Reading the interface of a minibinder against a BLUF domain protein

A phenylalanine on a surface loop is the landmark of this site on the target, a BLUF domain-containing protein from Alphaproteobacteria. Near it lie an arginine, a leucine, histidines and several aspartates. The binder is a helical minibinder of 92 residues. Every structure and binding outcome here is computed, and none is measured.

Target sequence: MSMIQLIYASRPFGFDEAMLNGILMDARRCNARDDITGALICRADLYLQLLEGPQAAVDATFARISDDHRHLDLRLLSRREVTKRLFPDWTMRDDPARSWMWSQQEVTAGAVERATAAEAVAIFERLAGEPTG

Starting binder: MSVDEVLERLRKRLEQMKRQGRLPGNTYEDLLKEAEEMAKDPVFRELSEELARSGVLDGDLDKPMSPEEMEKFSRVVVKHYKKWKRRKEARQ

Predicted starting complex, target first:
Amino acid sequence: MSMIQLIYASRPFGFDEAMLNGILMDARRCNARDDITGALICRADLYLQLLEGPQAAVDATFARISDDHRHLDLRLLSRREVTKRLFPDWTMRDDPARSWMWSQQEVTAGAVERATAAEAVAIFERLAGEPTG
Amino acid sequence: MSVDEVLERLRKRLEQMKRQGRLPGNTYEDLLKEAEEMAKDPVFRELSEELARSGVLDGDLDKPMSPEEMEKFSRVVVKHYKKWKRRKEARQ
Repeated sequence: MSMIQLIYASRPFGFDEAMLNGILMDARRCNARDDITGALICRADLYLQLLEGPQAAVDATFARISDDHRHLDLRLLSRREVTKRLFPDWTMRDDPARSWMWSQQEVTAGAVERATAAEAVAIFERLAGEPTG
Repeated sequence: MSVDEVLERLRKRLEQMKRQGRLPGNTYEDLLKEAEEMAKDPVFRELSEELARSGVLDGDLDKPMSPEEMEKFSRVVVKHYKKWKRRKEARQ
């Protein structure tokens, strides 16, 4: 079965616990319906998100997200075919940004705009290897 | 409401979000810069009309927005921001 993995970044608009919980509730509901799994790395200046699942469902979800009022400046970092999920047990795992990820200063200086697909994949591969809290 | 009044009220709402930790300072600064550029474009009239209809700029702007008010505000503002950004990209 052919699966696609997308990784993308955006800037939160109105970051707080309530806003994040709303995003996660919507994502978990829609992803369960559409056989999508993934993870969201969250920080006040950056959402970094991975989606994986059937190509048509993932592409449609990405298009819907591009119009979502809860974030700005959506940028696709990686799109690739995969045979195995990184986050198979999670309709949407949520994780705060780690110290080994881009700092706020690095994001301000353009780290997201300069990121390669390999760098984006590596961030989530490392995250998937960490114990869940 | 004049363009200048809409800009000032919008600025106050964005500044309130920044004070509450809901916008980092660079996001706040970028949004203000874009709003000032938008004010010179017909798309801002559409934004100001929709903001007026929604009522999100009415009342006491020193009070934090309720979750319902925040959702209405973000839906209008983000829609027009994205429309503006697409317009700018099309000019390149």

Target residues are labelled as such, and all others belong to the binder. At the start, target Phe13 is surrounded by Leu14 and Met17 of helix 1, Leu23 of the following loop, Leu31 of helix 2, and Met70, Phe73, Ser74 and Val78 of helix 4. Each step makes two substitutions in the template, meaning the best design so far.

1. Would M17R with F73M help or hurt the interaction with the target? Result: Hurt, and badly, in the prediction. Met17 and Phe73 both rest against target Phe13, and the variant cannot be placed reliably on the target. A charge beside that ring or the loss of an aromatic partner could each be responsible.

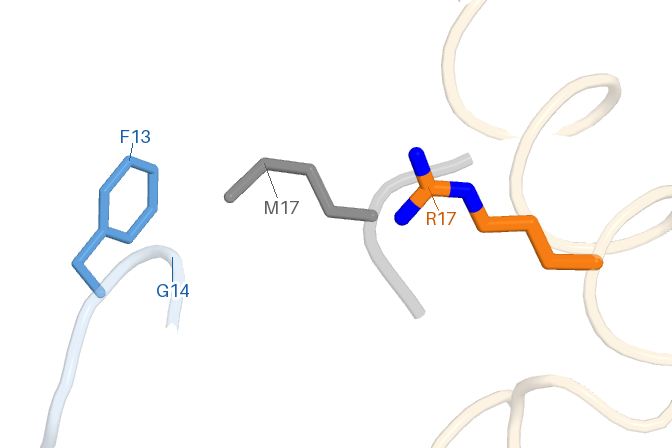
M17R overlaid on the template's pose near target Phe13 and Gly14, with the old side chain gray, the new one orange and target residues blue. Only one of the repeated predictions is pictured each time, with dashes for its possible hydrogen bonds; the text counts only contacts that most of the models share.

2. Does T27L with E71Q raise, lower or preserve binding? Result: It raises predicted binding. In helix 2, Thr27 hydrogen-bonds to target Arg11, whereas Leu27 lies against both target Arg11 and Leu72. Position 71 only grazes target His69 before and after, while Ser74 gains a hydrogen bond to that histidine. Broader nonpolar contact from leucine is a plausible cause, though neither substitution is tested alone. Both enter the template.

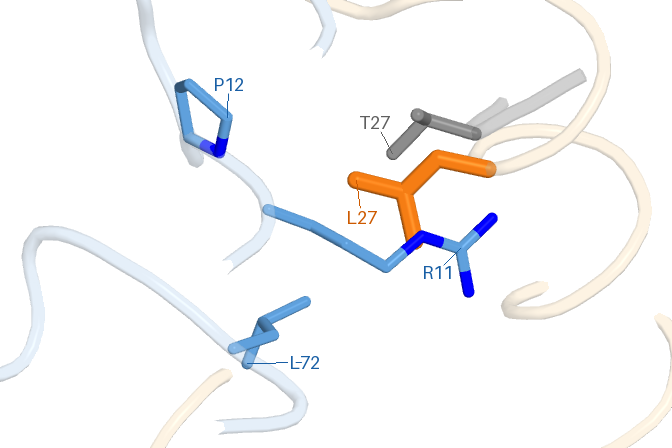
T27L beside target Arg11, Pro12 and Leu72.

3. Imagine a binder that differs from the template only by L31K and Q71R. How would its affinity compare? Result: Far lower predicted affinity. Leu31 spans target Phe13 and Leu72, while Gln71 is peripheral. No dependable complex emerges, probably because lysine brings a charge between two hydrophobic side chains.

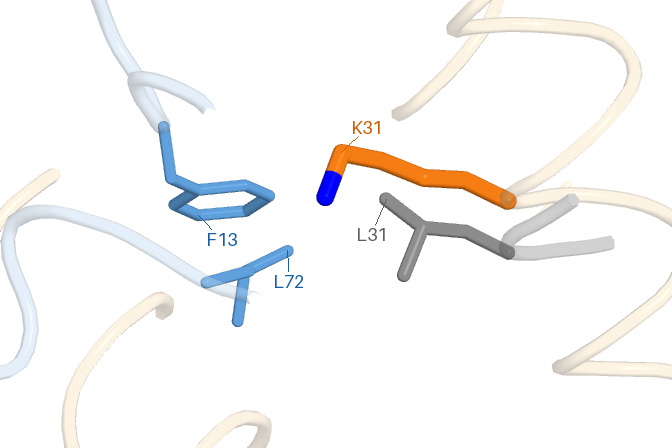
L31K overlaid on the template's pose, with target Phe13 and Leu72.

4. Do S74D and R75K leave binding intact? Result: No, they severely impair modelled binding. Ser74 touches target Phe13 and hydrogen-bonds to target His69, which Arg75 also leans on. The variant's position is uncertain, but aspartate may be costly to bury beside an aromatic ring, especially with target Asp67 and Asp68 nearby.

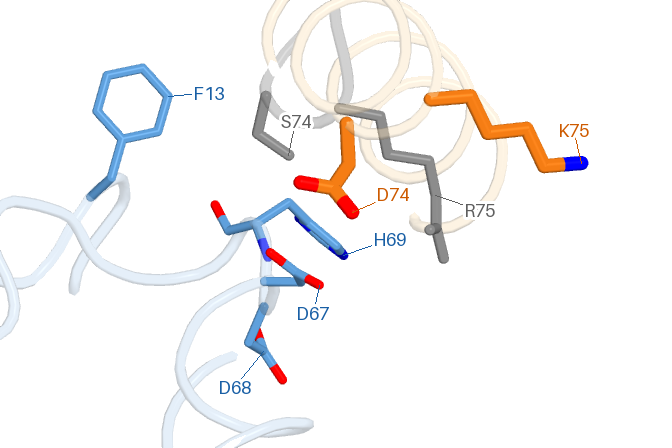
S74D and R75K overlaid on the template's pose, with target Phe13, Asp67, Asp68 and His69.

5. Is the variant with M17I and L27Y a stronger binder? Result: No, it is predicted to be much weaker. Ile17 loses methionine's contact with target Phe13. Tyr27 still meets target Arg11 and hydrogen-bonds to the backbone of target Pro12, but leaves target Leu72. Leu23 also parts from target Phe13, and Leu31 from target Leu72. New polar contacts, including a salt bridge from Lys85 to target Asp73, apparently cannot repay the lost packing.

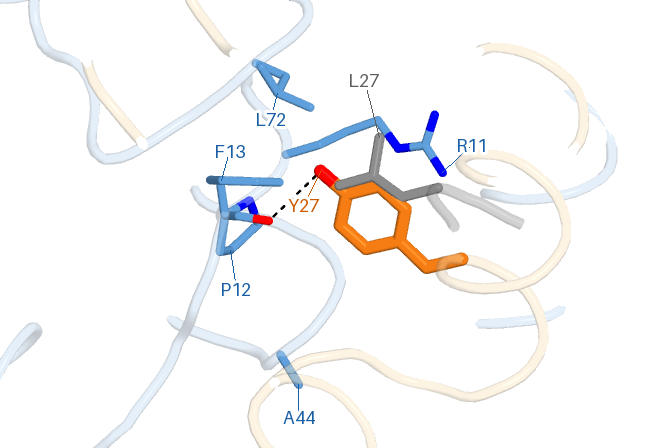
L27Y among target Arg11, Pro12, Phe13, Ala44 and Leu72.

6. Would L27T with D30T help or hurt? Result: Hurt, by a large computed margin. Both threonines make only glancing contact, so helix 2 loses the packing of Leu27 and the salt bridge from Asp30 to target Arg11. Leu23 and Leu31 each lose a hydrophobic contact too. Salt bridges from Glu34 to target Arg11 and from Lys85 to target Asp73 appear, but seem to be poor compensation.

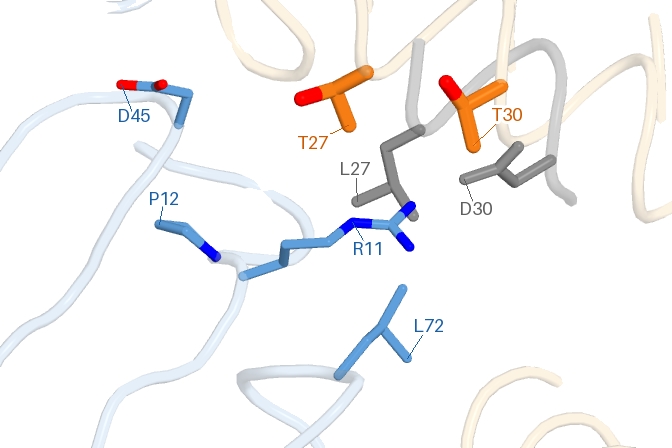
L27T and D30T with target Arg11, Pro12, Asp45 and Leu72.

7. Does P24V with L27E raise, lower or preserve binding? Result: It sharply lowers predicted binding. Pro24, in the loop, rests on target Asp45, and the variant finds no convincing arrangement. Valine may loosen the loop, while glutamate replaces a nonpolar contact with a negative charge near that same aspartate.

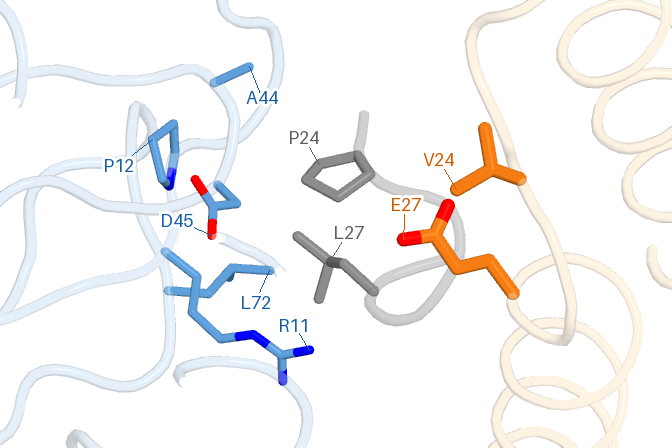
L27E and P24V overlaid on the template's pose, with target Arg11, Ala44, Asp45 and Leu72.

8. Imagine the template with only L23F and L27W added. How would its affinity compare? Result: Much lower, as modelled. Phe23 keeps the contact with target Phe13, but Trp27 lies on target Arg11 and Pro12, away from target Leu72. Leu31 also leaves that leucine, and Asp30 loses its salt bridge. The bulky indole may be displacing helix 2.

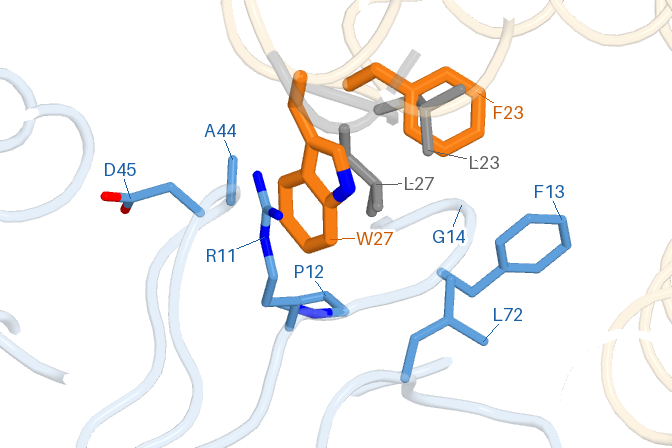
L27W and L23F with target Arg11, Pro12, Phe13 and Leu72.

9. Do N26S and L27T leave binding intact? Result: No, they impair predicted binding. Position 26, in helix 2, only brushes target Arg11 and Thr108 either way. Thr27 recovers its hydrogen bond to target Arg11 but gives up target Leu72, which suggests that the packing is worth more. The loss is milder than in step 6, hinting that Asp30 is useful.

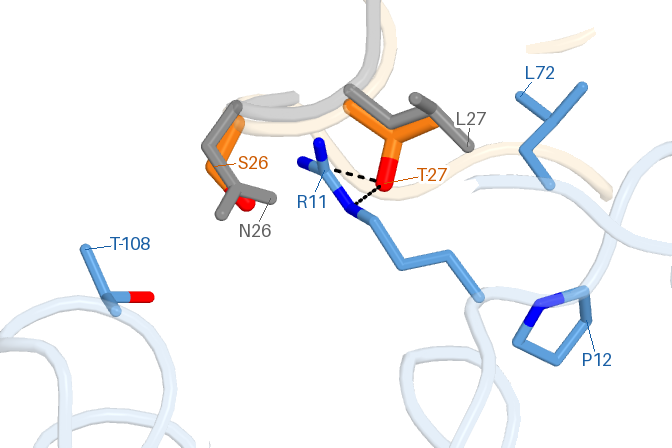
L27T and N26S with target Arg11, Pro12, Leu72 and Thr108.

10. Is the variant with Y81G and K82R a stronger binder? Result: No, it is expected to be far weaker. In helix 4, Tyr81 covers target Leu72 and hydrogen-bonds to target Asp73, while Lys82 bonds to the backbone of target Ser66, Asp68 and His71. The variant has no trustworthy placement. Glycine removes the ring and may destabilize the helix, though arginine's share is unknown.

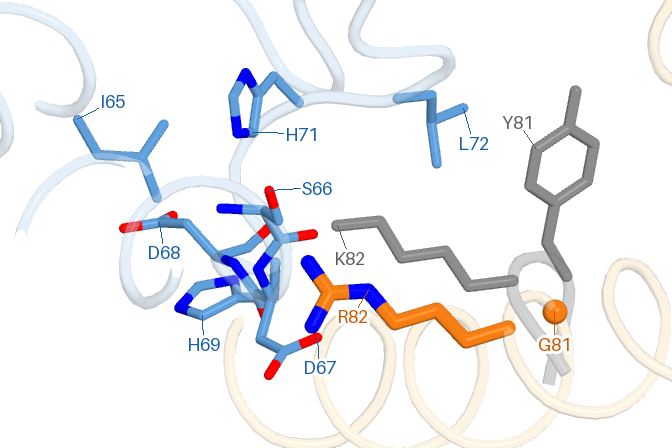
K82R and Y81G overlaid on the template's pose, with target Ser66, Asp68, His71 and Leu72.

11. Would L14E with V78L help or hurt? Result: Hurt, with a steep predicted loss. Leu14 touches target Phe13, and Val78 fits among target Phe13, His69 and Leu72. No clear binding mode remains. Glutamate puts a charge into a hydrophobic cluster, and leucine may overfill the space that valine occupies.

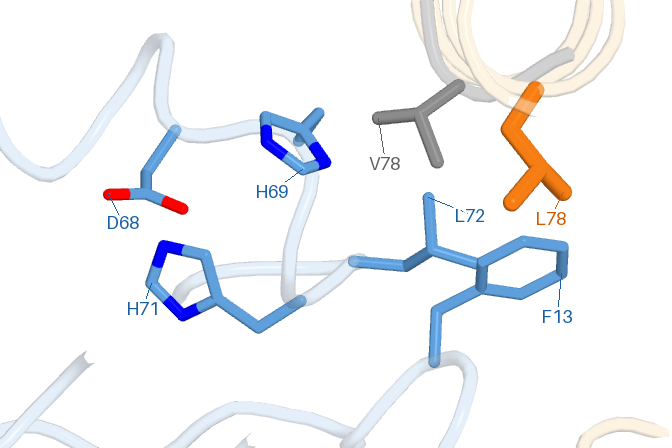
V78L overlaid on the template's pose, with target Phe13, His69 and Leu72.

12. Does L23F with L27Q raise, lower or preserve binding? Result: It lowers computed binding. Phe23 contacts target Phe13 and Gly14, while Gln27 turns toward target Asp45 and bonds to the backbone of target Ala44. Target Arg11 loses Asp30 but gains Glu34 and Tyr81 as partners. Step 8 also contains L23F and fares worse, so glutamine appears less disruptive than tryptophan here.

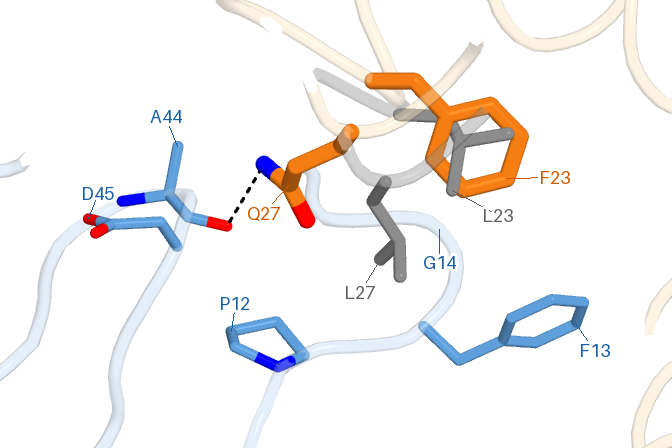
L27Q and L23F, with the template overlaid on the new pose, near target Phe13, Gly14, Ala44 and Asp45.

13. Imagine changing the template only by S74Q and E89R. How would its affinity compare? Result: Comparable, with predicted affinity roughly unchanged. Gln74 touches target Phe13 and His69, trading serine's hydrogen bond to the histidine for one to the phenylalanine's backbone. Met70 loses target Phe13, and Lys82 its bond to target His71, so gains and losses may cancel. Position 89, late in helix 4, makes no lasting contact in either form. The template stays as it is.

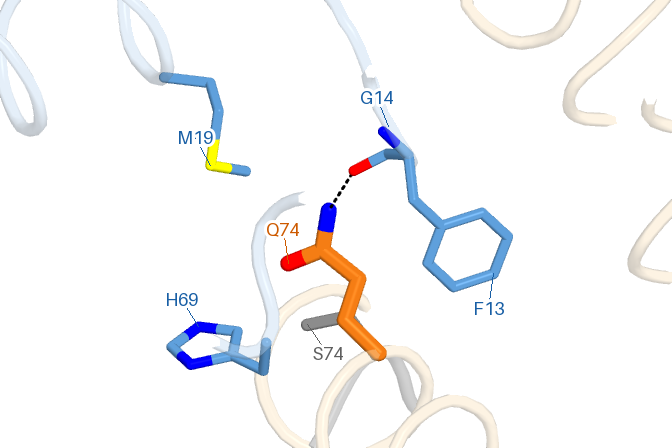
S74Q with target Phe13, Gly14, Met19 and His69.

14. Do M17Q and K82M leave binding intact? Result: No, modelled binding is greatly impaired. The variant does not settle on the target with any certainty. Glutamine puts a polar amide where Met17 meets target Phe13, and methionine cannot make the hydrogen bonds of Lys82. The first explanation agrees with steps 1 and 5, but the effects cannot be separated.

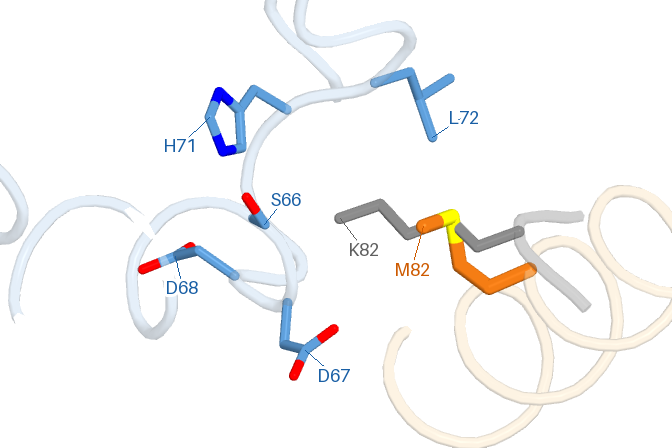
K82M overlaid on the template's pose, with target Ser66, Asp68 and His71.

15. Is the variant with L27I and V78A a stronger binder? Result: No, it is far weaker in the prediction. Leu27 and Val78 both touch target Leu72, and the variant's contacts cannot be assigned reliably. Alanine probably leaves a gap, and isoleucine, which branches closer to the backbone, may not reproduce leucine's fit.

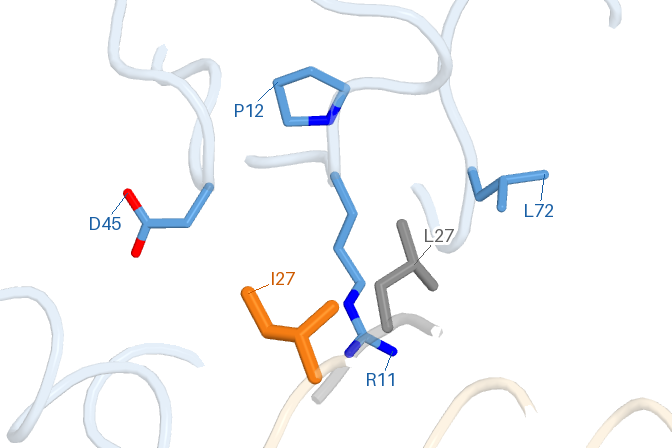
L27I overlaid on the template's pose, with target Arg11, Pro12, Asp45 and Leu72.

16. Would L31F with V77M help or hurt? Result: Hurt, and heavily, as computed. Phe31 still meets target Phe13 and Leu72, and Met77 in helix 4 touches target Phe13 as valine does. Met70 gains contacts, but Leu23 loses target Phe13, Leu27 loses target Leu72, and Arg22 loses a backbone hydrogen bond to target Gly14. The larger side chains may wedge their neighbours away.

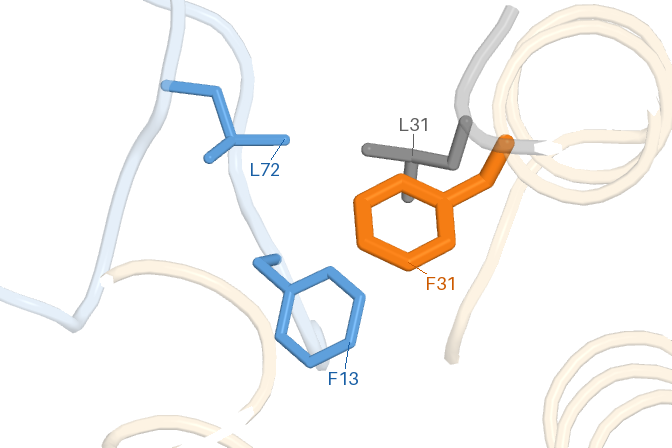
L31F with target Phe13 and Leu72.

17. Does R22S with K82N raise, lower or preserve binding? Result: It raises predicted binding. In the loop, Ser22 keeps the backbone hydrogen bonds to target Gly14 and Phe15 but drops arginine's salt bridge to target Asp16. Asn82 loses lysine's hydrogen bonds and merely skims target Ser66, while Met70 gains contact with target Met19. These changes, mostly losses, do not readily explain the improvement. Both substitutions are kept.

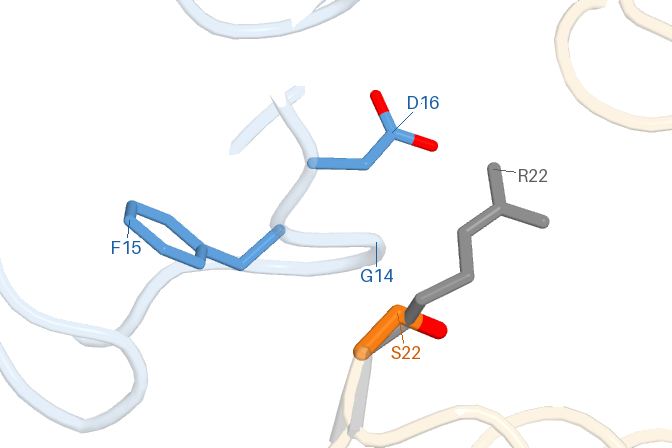
R22S with target Gly14, Phe15 and Asp16.

The best design overall comes from step 17. It carries R22S, T27L, E71Q and K82N, has a confidently modelled interface, and is predicted to bind far better than the start. Its rim also shows a hydrogen bond from Asn26 to target Thr108 and a salt bridge from Arg86 to target Asp67.

Final binder: MSVDEVLERLRKRLEQMKRQGSLPGNLYEDLLKEAEEMAKDPVFRELSEELARSGVLDGDLDKPMSPEEMQKFSRVVVKHYNKWKRRKEARQ

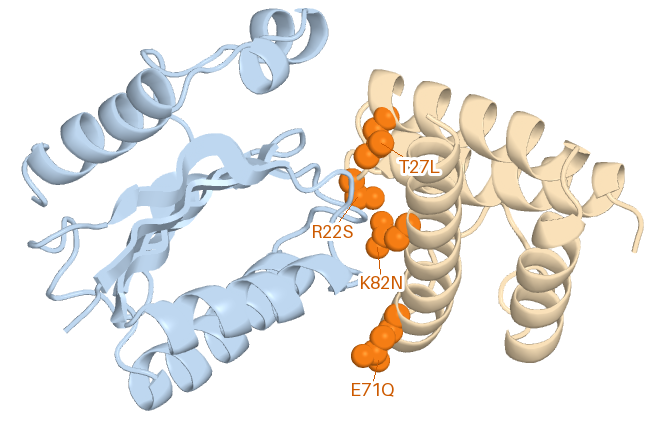
The final complex, with the target pale blue, the binder pale orange and the side chains that differ from the start as orange spheres.

What does this target want from a binder? The predictions favor a closely fitted hydrophobic pocket for target Phe13, built from Leu14, Met17, Leu23, Leu31, Met70, Phe73, Val77 and Val78. They also favor covering target Leu72 with Leu27, Leu31, Val78 and Tyr81. Around this core, the preferred designs pair Asp30 with target Arg11, Tyr81 with target Asp73, and the backbone of position 22 with target Gly14 and Phe15. Position 74 accommodates neutral, polar serine or glutamine, and positions 22 and 82 can together do without long, positive side chains.

Because the substitutions come in pairs, lessons about single positions remain inferences. Still, the predictions argue against placing charges around target Phe13, enlarging or hollowing out the pocket's lining, and replacing Leu27 with a polar or aromatic residue. They favor keeping the nonpolar fit over trading it for extra hydrogen bonds or salt bridges.